# Reshaping an antibody Fv against a cupredoxin-like protein

Our target is a putative cupredoxin-like copper-binding protein from Allobranchiibius.

Here is the target sequence: MTFTPGTYTFDVKNGGSATHALKIVGPGVDKSTSDIAAGKSATLTVTLKAGTYDVNCPVANHKMLGMDVKIKVA

Here is the starting Fv, with heavy (H:) and light (L:) chains each numbered sequentially: VH: EVQLVESGGGLVQPGGSLRLSCAASGFTLSSYAMNWVRQAPGKGLEWVSYISSSGSEIYYADSVKGRFTISRDNAKNSLYLQMNSLRAEDTAVYYCAREGLPMPRRIFVFLADYWGQGTLVTVSS VL: DIVMTQSPLSLPVTPGEPASISCRSSQSLRYSGGGAPLDWYLQKPGQSPQLLIYLASYRLSGVPDRFSGSGSGTDFTLKISRVEAEDVGVYYCMQSDEGWTFGQGTRLEIK

Modelled complex:
Amino acid sequence: MTFTPGTYTFDVKNGGSATHALKIVGPGVDKSTSDIAAGKSATLTVTLKAGTYDVNCPVANHKMLGMDVKIKVA
Amino acid sequence: EVQLVESGGGLVQPGGSLRLSCAASGFTLSSYAMNWVRQAPGKGLEWVSYISSSGSEIYYADSVKGRFTISRDNAKNSLYLQMNSLRAEDTAVYYCAREGLPMPRRIFVFLADYWGQGTLVTVSS
Amino acid sequence: DIVMTQSPLSLPVTPGEPASISCRSSQSLRYSGGGAPLDWYLQKPGQSPQLLIYLASYRLSGVPDRFSGSGSGTDFTLKISRVEAEDVGVYYCMQSDEGWTFGQGTRLEIK
């Protein structure tokens, strides 16, 4: 996944069977959605700089663990 | 390559017990929520149970609550389903399924992206 | 509980011809902000289910473009523009708005 620098609003849809959240961490960004119940959605607005961002699903009440997805910004 | 391989199915009498295993390879299981889904012979798919990546959240279908226990051993990259007090209607192929996070454009979606091959459980007198 | 109803339940198709499968939900399926919590799976003979389409219309990476999904609200359709031999199997729709519920399946066969 490759983006240009700028402000993005990501839509996060939970098609899983339980609560999830989505966190983006990287240059100038450390931001998460609130918890998203199964079948619901949320948005996350971040300003991306050149670099690589980690995207994961933090477990409620826990440290950053879960899926590892990366986005690259050129 | 992502693979999920179930095992532990077999023939058992009503009231008996079985423990199913799901071995993951090609990815780190601790990063993913996991589900069990079953399919009775000649029938459709029915969700059975969910466990979060850490194991802190667990849910069951009403038809199996109190009889089935989902668990995971992230160090062994494995998922389990302990099935007690089995009934004839539990006869099915049992699949484990991973919840992935594809991103088309600017949308992140949690969904079931990979399934194992299934293991057959037959509950019969 | 959301009930998912597929039609037809059996679909014999001549190779190279189109196929269309319908899925209807008992309740409207809609994410806030757009899209639908509706997925399509194919279970090939002797294999496990595999995801084809999610959000009603998005193809999973690696799925051939002859597969397309459409629909909103309560009515959804999976189309195969030109059926090939490897497309044989049972197709399931699944809703994820309230837990996971699958349709009964549509068996696609070569006639």

Every structure and binding outcome you will meet comes from a model; none is measured.

## H:S31N, H:S54D and H:R106F

Let's begin on the heavy chain; residues without a prefix always belong to the target. H:Ser31 in CDR-H1 brushes Gly66 and Met67, and H:Ser54 in CDR-H2 grazes His62. H:Arg106 in CDR-H3 lies against Tyr8 and Phe10, pairing its backbone with Asp11.

For binding to the target, these swaps are predicted to be beneficial, and the variant becomes the running best. H:Asn31 settles against Gly66 and Met67, H:Asp54 meets Leu65, and H:Phe106 adds Phe3 to the arginine's contacts. A ring plausibly suits that aromatic patch, but we cannot divide the credit.

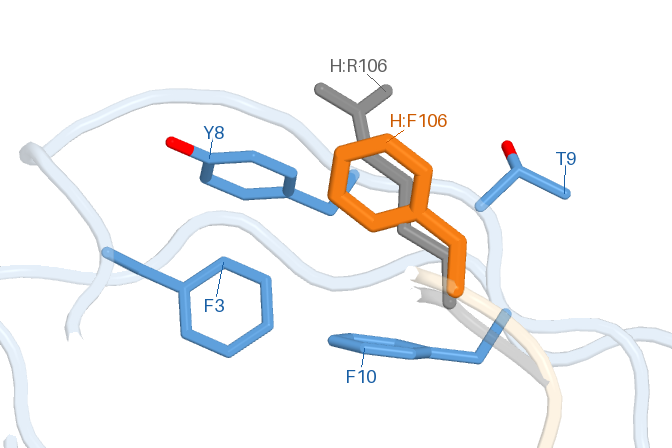
H:R106F beside Phe3, Tyr8, Thr9 and Phe10, with the old side chain gray, the new one orange and target residues blue. Throughout, dashed lines are the polar contacts of just the one model drawn; the description keeps to bonds found in a majority of the models.

## H:I107T, L:S32D, L:L60F and L:D97E

H:Ile107 rests on Asp11 and Lys13, while L:Ser32 in CDR-L1 hydrogen-bonds to Lys13 and Ser41. L:Leu60 has no lasting contact, and L:Asp97 skims Ala38, Gly39 and Lys40.

Against the running best, this set is predicted to give a better binder, so we carry it forward. The contacts hardly explain why: H:Thr107 keeps the same partners, L:Asp32 loses the side-chain bond to Ser41, and the other two contribute little. Negative charge near Lys13 might help.

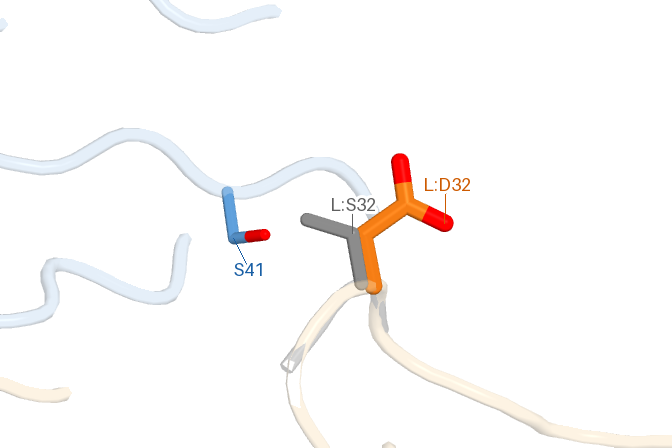
L:S32D beside the target's Ser41.

## L:Y31L

Now take a single swap. L:Tyr31 lies against Lys13, Asn14, Gly39 and Lys40, and hydrogen-bonds to the backbone of Gly15.

Predicted affinity for the target: greatly worsened. Leucine finds no stable contact, and neighboring backbone bonds to Ser41 and Lys13 disappear. L:Asp32 gains a salt bridge to Lys13, but L:Arg30 approaches the like-charged Lys40. The tyrosine's reach and hydroxyl probably steady this loop on a polar surface.

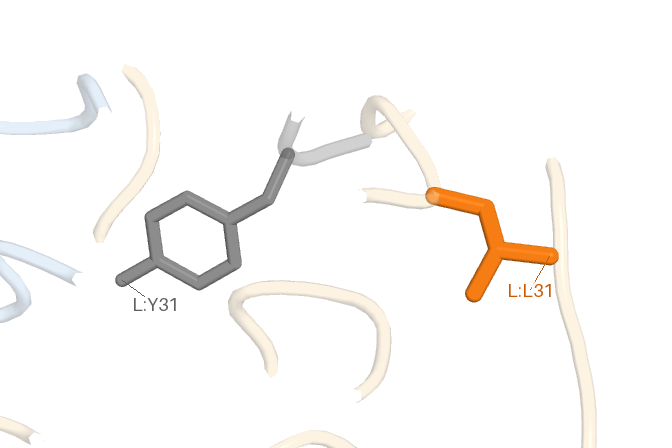
L:Y31L, with the old binder laid onto the new pose and no target residue near enough to draw.

## H:E99T, H:M103L, H:F108N and L:Y31W

H:Glu99 hydrogen-bonds to Ser17 and His20, and H:Met103 touches Met1 and Phe3. H:Phe108 nestles among Phe10, Leu22, Val55 and Ile71, while L:Tyr31 holds the contacts we just met.

For binding, the combination is predicted to be very harmful. The model cannot place this variant reliably, so we have no new contacts to read. Shortening the glutamate, putting an amide among hydrophobic residues or losing the tyrosine hydroxyl could each contribute.

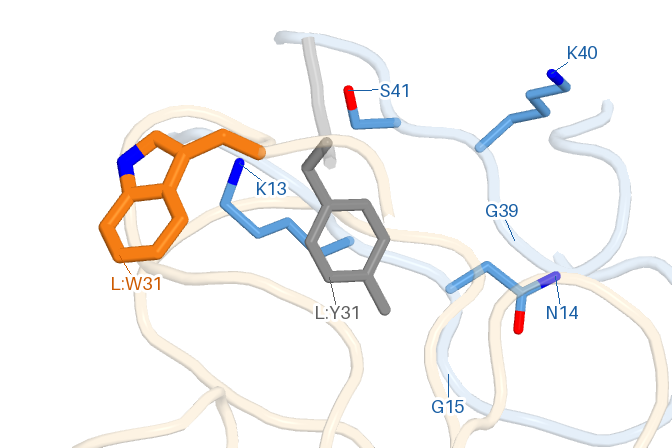
L:Y31W, laid onto the earlier pose, near Lys13, Asn14, Gly15, Gly39, Lys40 and Ser41.

## H:N31L, H:S52N, H:F108S and H:L111F

H:Asn31 now touches Gly66 and hydrogen-bonds to Asp68, and H:Ser52 has no regular partner. H:Phe108 occupies its hydrophobic pocket, and H:Leu111 grazes Gly15 and Gly16.

Against the running best, we get a far poorer predicted binder, with no dependable pose. Serine would leave much of that pocket empty, making H:F108S a natural suspect, though it comes with three other swaps.

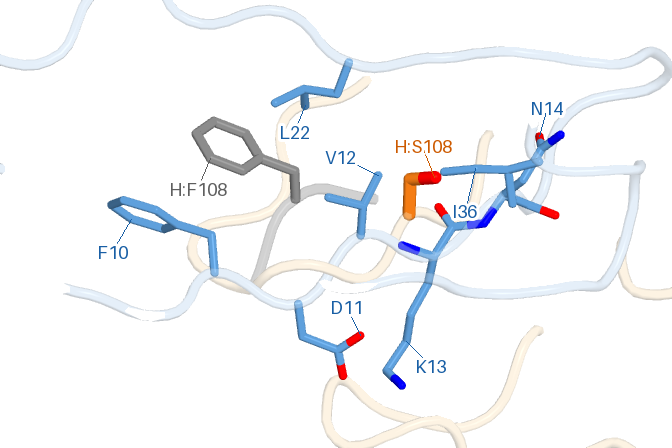
H:F108S, laid onto the earlier pose, with Phe10 through Asn14, Leu22 and Ile36.

## H:D54S, H:F106N, L:Y31E and L:G33K

Here H:Asp54 hydrogen-bonds to Asn61, and H:Phe106 covers Phe3, Tyr8 and Phe10. L:Tyr31 sits by Lys13 and Lys40, and L:Gly33 brushes Asp11 and Lys13.

Modelled affinity: sharply worsened. H:Ser54 meets Lys63, and H:Asn106 keeps only Phe10 and the backbone pairing. Neither new light-chain residue holds the target. CDR-L1 loses the same backbone bonds as with L:Y31L, which points again to the missing tyrosine.

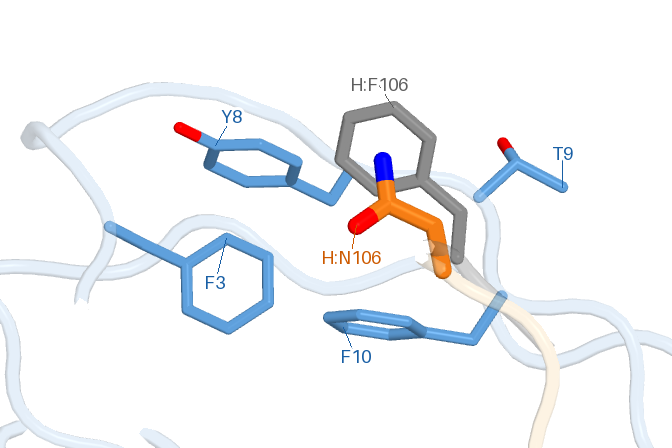
H:F106N beside Phe3, Tyr8, Thr9 and Phe10.

## H:M103L, L:R30Y and L:G33K

H:Met103 leans on Met1 and Phe3. L:Arg30 has no persistent contact, and L:Gly33 only skims Asp11 and Lys13.

For binding, these swaps are predicted to do severe harm, and the pose becomes uncertain. Such modest contacts leave that largely unexplained. Perhaps leucine fits less well than flexible methionine, or the new lysine repels Lys13.

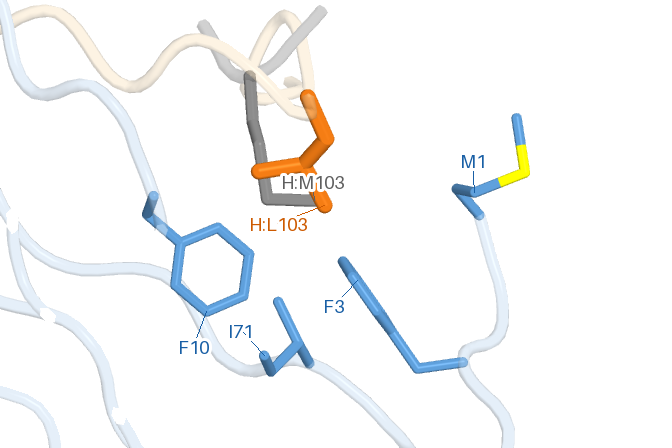
H:M103L near Met1, Phe3, Phe10 and Ile71.

## H:Y32M, H:T107K, L:S96Y and L:W100L

H:Tyr32 rests on Met67, and H:Thr107 on Asp11 and Lys13. In CDR-L3, L:Ser96 touches Gly15, while L:Trp100 covers Gly16 and Ser17 and hydrogen-bonds to the backbone of Gly15 and Gly16.

Against the running best, this is predicted to be a much poorer binder, without a trustworthy pose. Glycines leave their backbone accessible, and leucine has no side-chain donor to offer it. That is one possible cause; another is lysine beside Lys13.

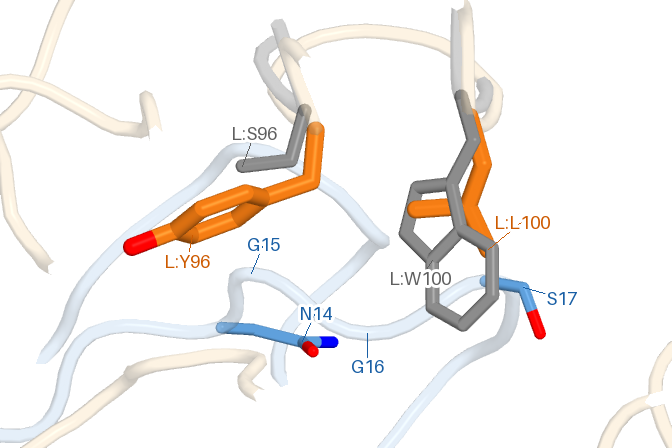
L:W100L and L:S96Y, laid onto the earlier pose, beside Asn14, Gly15, Gly16 and Ser17.

## H:P104H, L:P37L and L:Y58I

Consider H:Pro104 in CDR-H3, L:Pro37 in CDR-L1 and L:Tyr58 in CDR-L2. None holds a steady contact with the target.

Predicted affinity: improved, and we have a new running best. Only L:Leu37 reaches the target, lying against Asn14, Gly15 and Gly39, while L:Tyr31 gives up Asn14 and its bond to Gly15. Leucine may fill that space well, though removing prolines could also let the loops resettle.

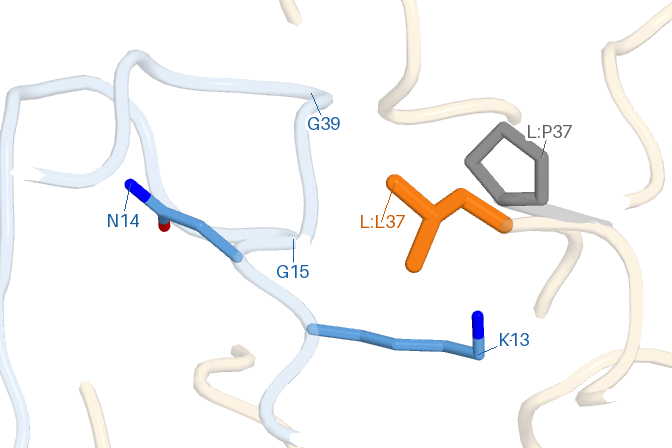
L:P37L beside Lys13, Asn14, Gly15 and Gly39.

## H:Y59G, H:F106W, H:F110L and L:G35L

H:Tyr59 touches Ala18, H:Phe106 covers the aromatic patch, and L:Gly35 grazes Lys13. H:Phe110 sits among Val12, Asn14, His20, Ala21 and Cys57, its backbone bonded to Lys13, Gly15 and Gly16.

For binding, the predicted effect is very harmful, and no reliable complex emerges. Leucine may fill the H:Phe110 site poorly, or the larger residues at H:106 and L:35 may crowd their surroundings.

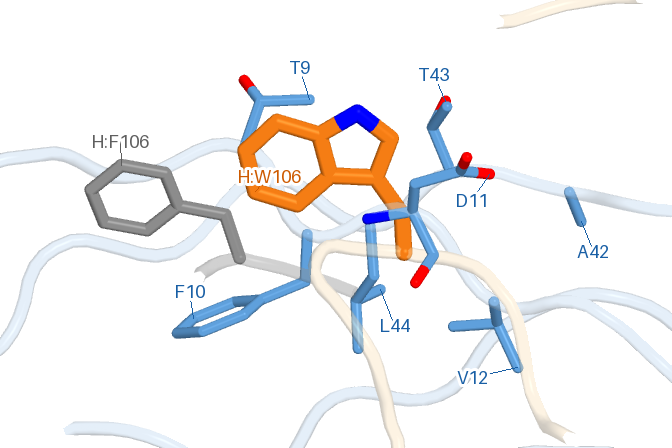
H:F106W, laid onto the earlier pose, near Thr9 through Val12 and Ala42 through Leu44.

## H:Y50F, H:Y59W and L:L55I

In CDR-H2, H:Tyr50 lies on Ser17 and Ala18, and H:Tyr59 on Ala18. L:Leu55 in CDR-L2 leans on Lys13.

Against the running best, the binder is predicted to be essentially unchanged, so we keep what we have. H:Phe50 preserves its contacts, H:Trp59 and L:Ile55 loosen theirs, and L:Leu37 picks up Lys13. These positions seem to tolerate similar side chains.

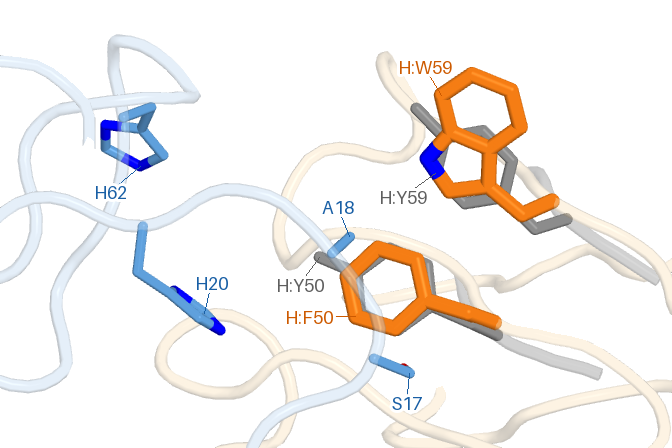
H:Y50F and H:Y59W near Ser17, Ala18, His20 and His62.

## H:S30Q, H:F110Q and L:G34W

H:Ser30 has no lasting contact, H:Phe110 fills its site beside His20 and Cys57, and L:Gly34 brushes Lys13.

Computed affinity: far worse, with the pose unresolved. Glutamine lacks the broad nonpolar face of phenylalanine, and tryptophan may strain a glycine-rich loop. We cannot separate these explanations.

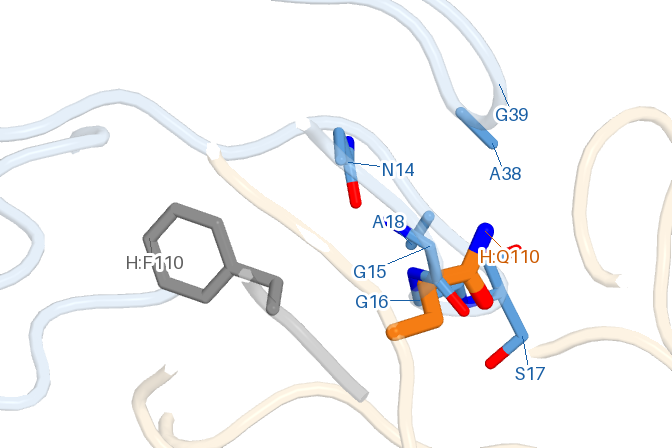
H:F110Q, laid onto the earlier pose, with Asn14 through Ala18, Ala38 and Gly39.

## H:Y32F, H:F106W, H:F110H and L:G34M

H:Tyr32 touches Met67, and H:Phe106 spans Phe3, Tyr8 and Phe10. H:Phe110 sits by His20 and Cys57, and L:Gly34 skims Lys13.

For binding, this set is predicted to be highly damaging, and the model settles on no convincing pose. Histidine keeps a ring at H:110, but a smaller, more polar one. The site may need phenylalanine's size and hydrophobicity together, although no variant changes it alone.

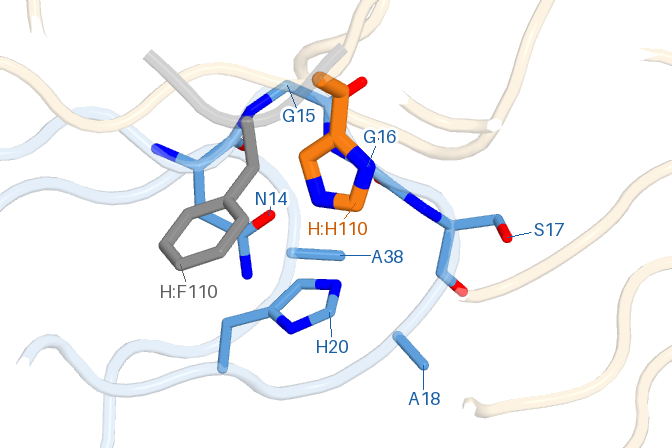
H:F110H, laid onto the earlier pose, with Asn14 through Ala18, His20 and Ala38.

## L:G34Y, L:L55D and L:S96L

On the light chain, L:Gly34 grazes Lys13, L:Leu55 rests against it, and L:Ser96 touches Gly15.

Against the running best, we get about the same predicted binder, and the swaps stay behind. L:Asp55 forms a salt bridge with Lys13, L:Leu96 keeps Gly15, and L:Tyr34 finds no partner. Notice that a new salt bridge need not bring a net gain. Also, L:34 can accept a large residue, which strengthens our suspicion of the H:Phe110 swaps.

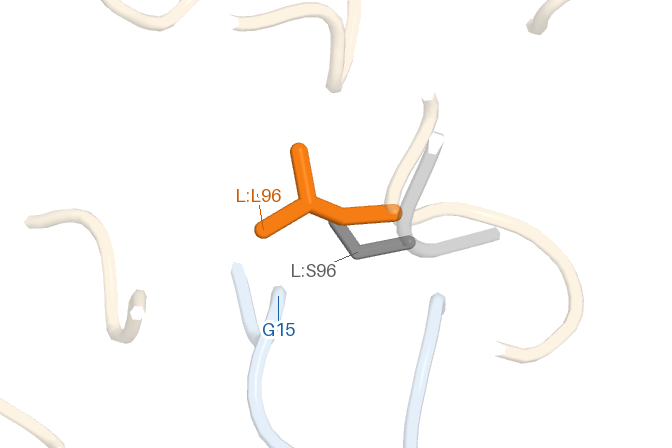
L:S96L beside Gly15.

## H:P102I

H:Pro102 lies in CDR-H3, between target-facing H:Leu101 and H:Met103, with no steady contact of its own.

Predicted affinity: improved, so this swap joins the running best. Isoleucine makes no steady contact either. Elsewhere, H:Tyr50 gains a hydrogen bond to the Ser17 backbone and H:Glu57 bonds to Thr19, while a few contacts fade, including H:Tyr59 on Ala18. The effect looks indirect: releasing proline's constraint may let the binder seat differently.

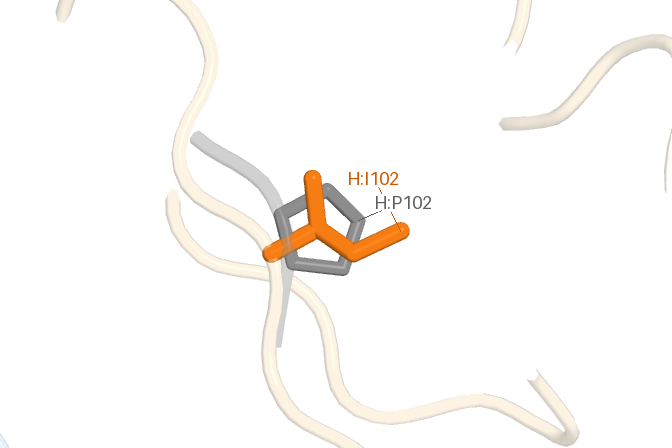
H:P102I, with no target residue close enough to draw.

## H:N31S, H:F106R, H:T107I and L:D32S

These swaps restore starting residues. At present H:Asn31 touches Leu65 and Gly66, H:Phe106 covers Met1 and the aromatic patch, H:Thr107 meets Asp11, and L:Asp32 forms a salt bridge with Lys13.

For binding, the reversal is predicted to be roughly inconsequential, and the running best stands. H:Arg106 loses Met1 and Phe3, and H:Ile107 makes only glancing contact, but H:Ser31 and L:Ser32 hydrogen-bond to Gly66 and Lys13 respectively. Gains may offset losses; either way, these four earlier swaps look dispensable as a group here.

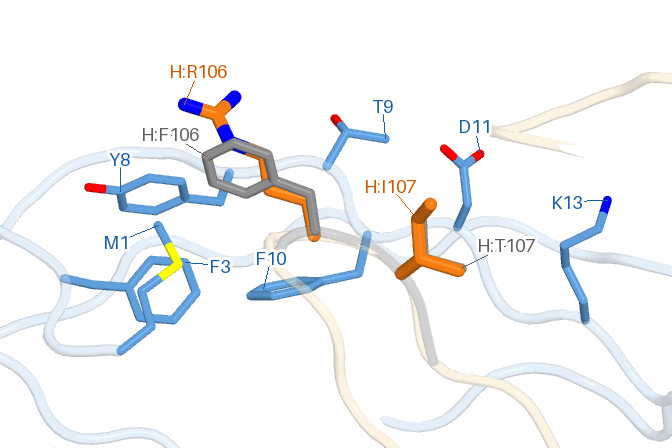
H:F106R and H:T107I near Met1, Phe3, Tyr8 through Asp11, and Lys13.

## H:Y32R, H:L111P and L:S96K

H:Tyr32 rests on Met67, H:Leu111 brushes Gly15, and L:Ser96 hydrogen-bonds to the Gly15 backbone.

Against the running best, this is a far poorer predicted binder. H:Arg32 leaves Met67 and only grazes Asp68, H:Pro111 has no stable contact, and L:Lys96 pairs backbones with Gly16. Both H:Asn35 and H:Tyr50 lose hold of Ser17. Proline next to H:Phe110, or the added charges, may disturb the grip on that target loop.

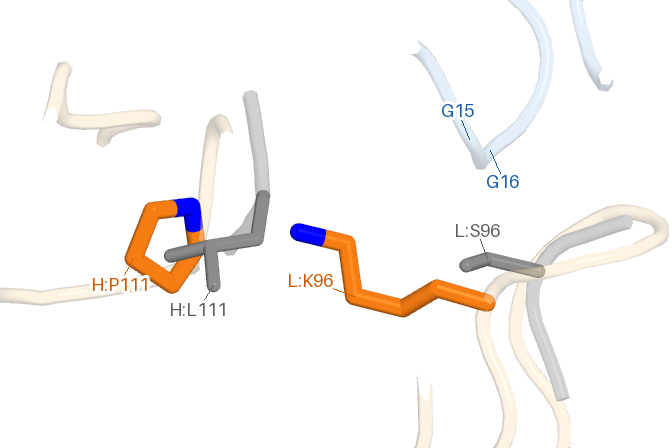
L:S96K and H:L111P beside Gly15 and Gly16.

## H:A33N, H:F108M and L:L37I

H:Ala33 skims Ala18 and His20. H:Phe108 fills the pocket of Phe10, Val12, Leu22, Val55 and Ile71, and L:Leu37 lies on Asn14, Gly15 and Gly39.

Modelled affinity: greatly worsened. H:Asn33 gains a hydrogen bond to His20, but H:Met108 loses Val12 and L:Ile37 trades Asn14 and Gly15 for Lys13. The bonds from H:Tyr50 to Ser17 and H:Glu57 to Thr19 also go. Shape may matter as much as hydrophobicity, though no single swap can take the blame.

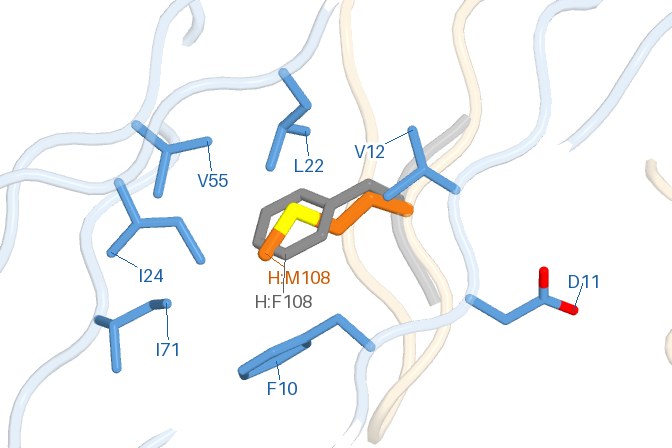
H:F108M among Phe10, Asp11, Val12, Leu22, Ile24, Val55 and Ile71.

## The design we end with

Our overall best is the variant that adds H:P102I. It also carries H:S31N, H:S54D, H:P104H, H:R106F, H:I107T, L:S32D, L:P37L, L:Y58I, L:L60F and L:D97E. It is predicted to bind far better than the start, with a confidently modelled interface.

Here is its sequence: VH: EVQLVESGGGLVQPGGSLRLSCAASGFTLSNYAMNWVRQAPGKGLEWVSYISSDGSEIYYADSVKGRFTISRDNAKNSLYLQMNSLRAEDTAVYYCAREGLIMHRFTFVFLADYWGQGTLVTVSS VL: DIVMTQSPLSLPVTPGEPASISCRSSQSLRYDGGGALLDWYLQKPGQSPQLLIYLASIRFSGVPDRFSGSGSGTDFTLKISRVEAEDVGVYYCMQSEEGWTFGQGTRLEIK

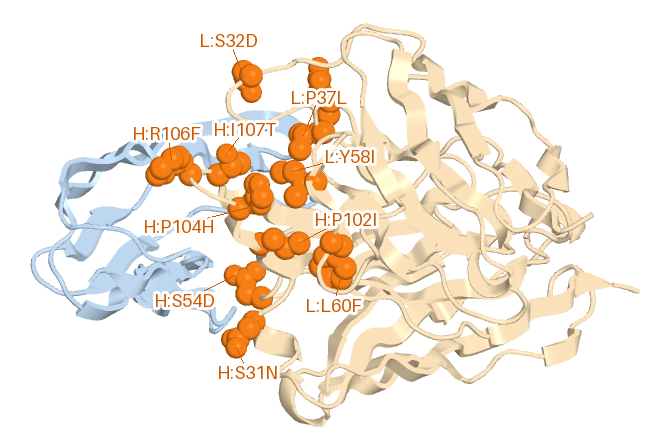
The whole final complex, target pale blue and binder pale orange, with side chains that differ from the start as orange spheres.

## What this target wants

The predictions favor a CDR-H3 that pairs its backbone with Asp11, Lys13, Gly15 and Gly16 and offers two phenylalanines: H:Phe108 for the pocket around Phe10 and Leu22, and H:Phe110 beside His20 and Cys57. Every variant replacing either fares far worse, though always alongside other swaps. H:Leu101, H:Met103 and H:Tyr32 extend the nonpolar cover over Val69, Phe3 and Met67, while H:106 can accommodate phenylalanine or arginine.

The target loop from Gly15 to His20 calls for hydrogen-bonding partners, here H:Asn35, H:Tyr50, H:Glu57, H:Glu99, L:Ser96 and L:Trp100, although the H:50 and L:96 side chains tolerate some nonpolar replacements. The models also favor isoleucine over proline at H:102 and, less cleanly, leucine at L:37.

Finally, they argue against shrinking either key phenylalanine or making it polar, against new positive charges near Lys13 and Gly15, and against counting on a salt bridge alone. They also caution against replacing L:Tyr31, which matters greatly early on, even though L:Leu37 later takes over some of its contacts.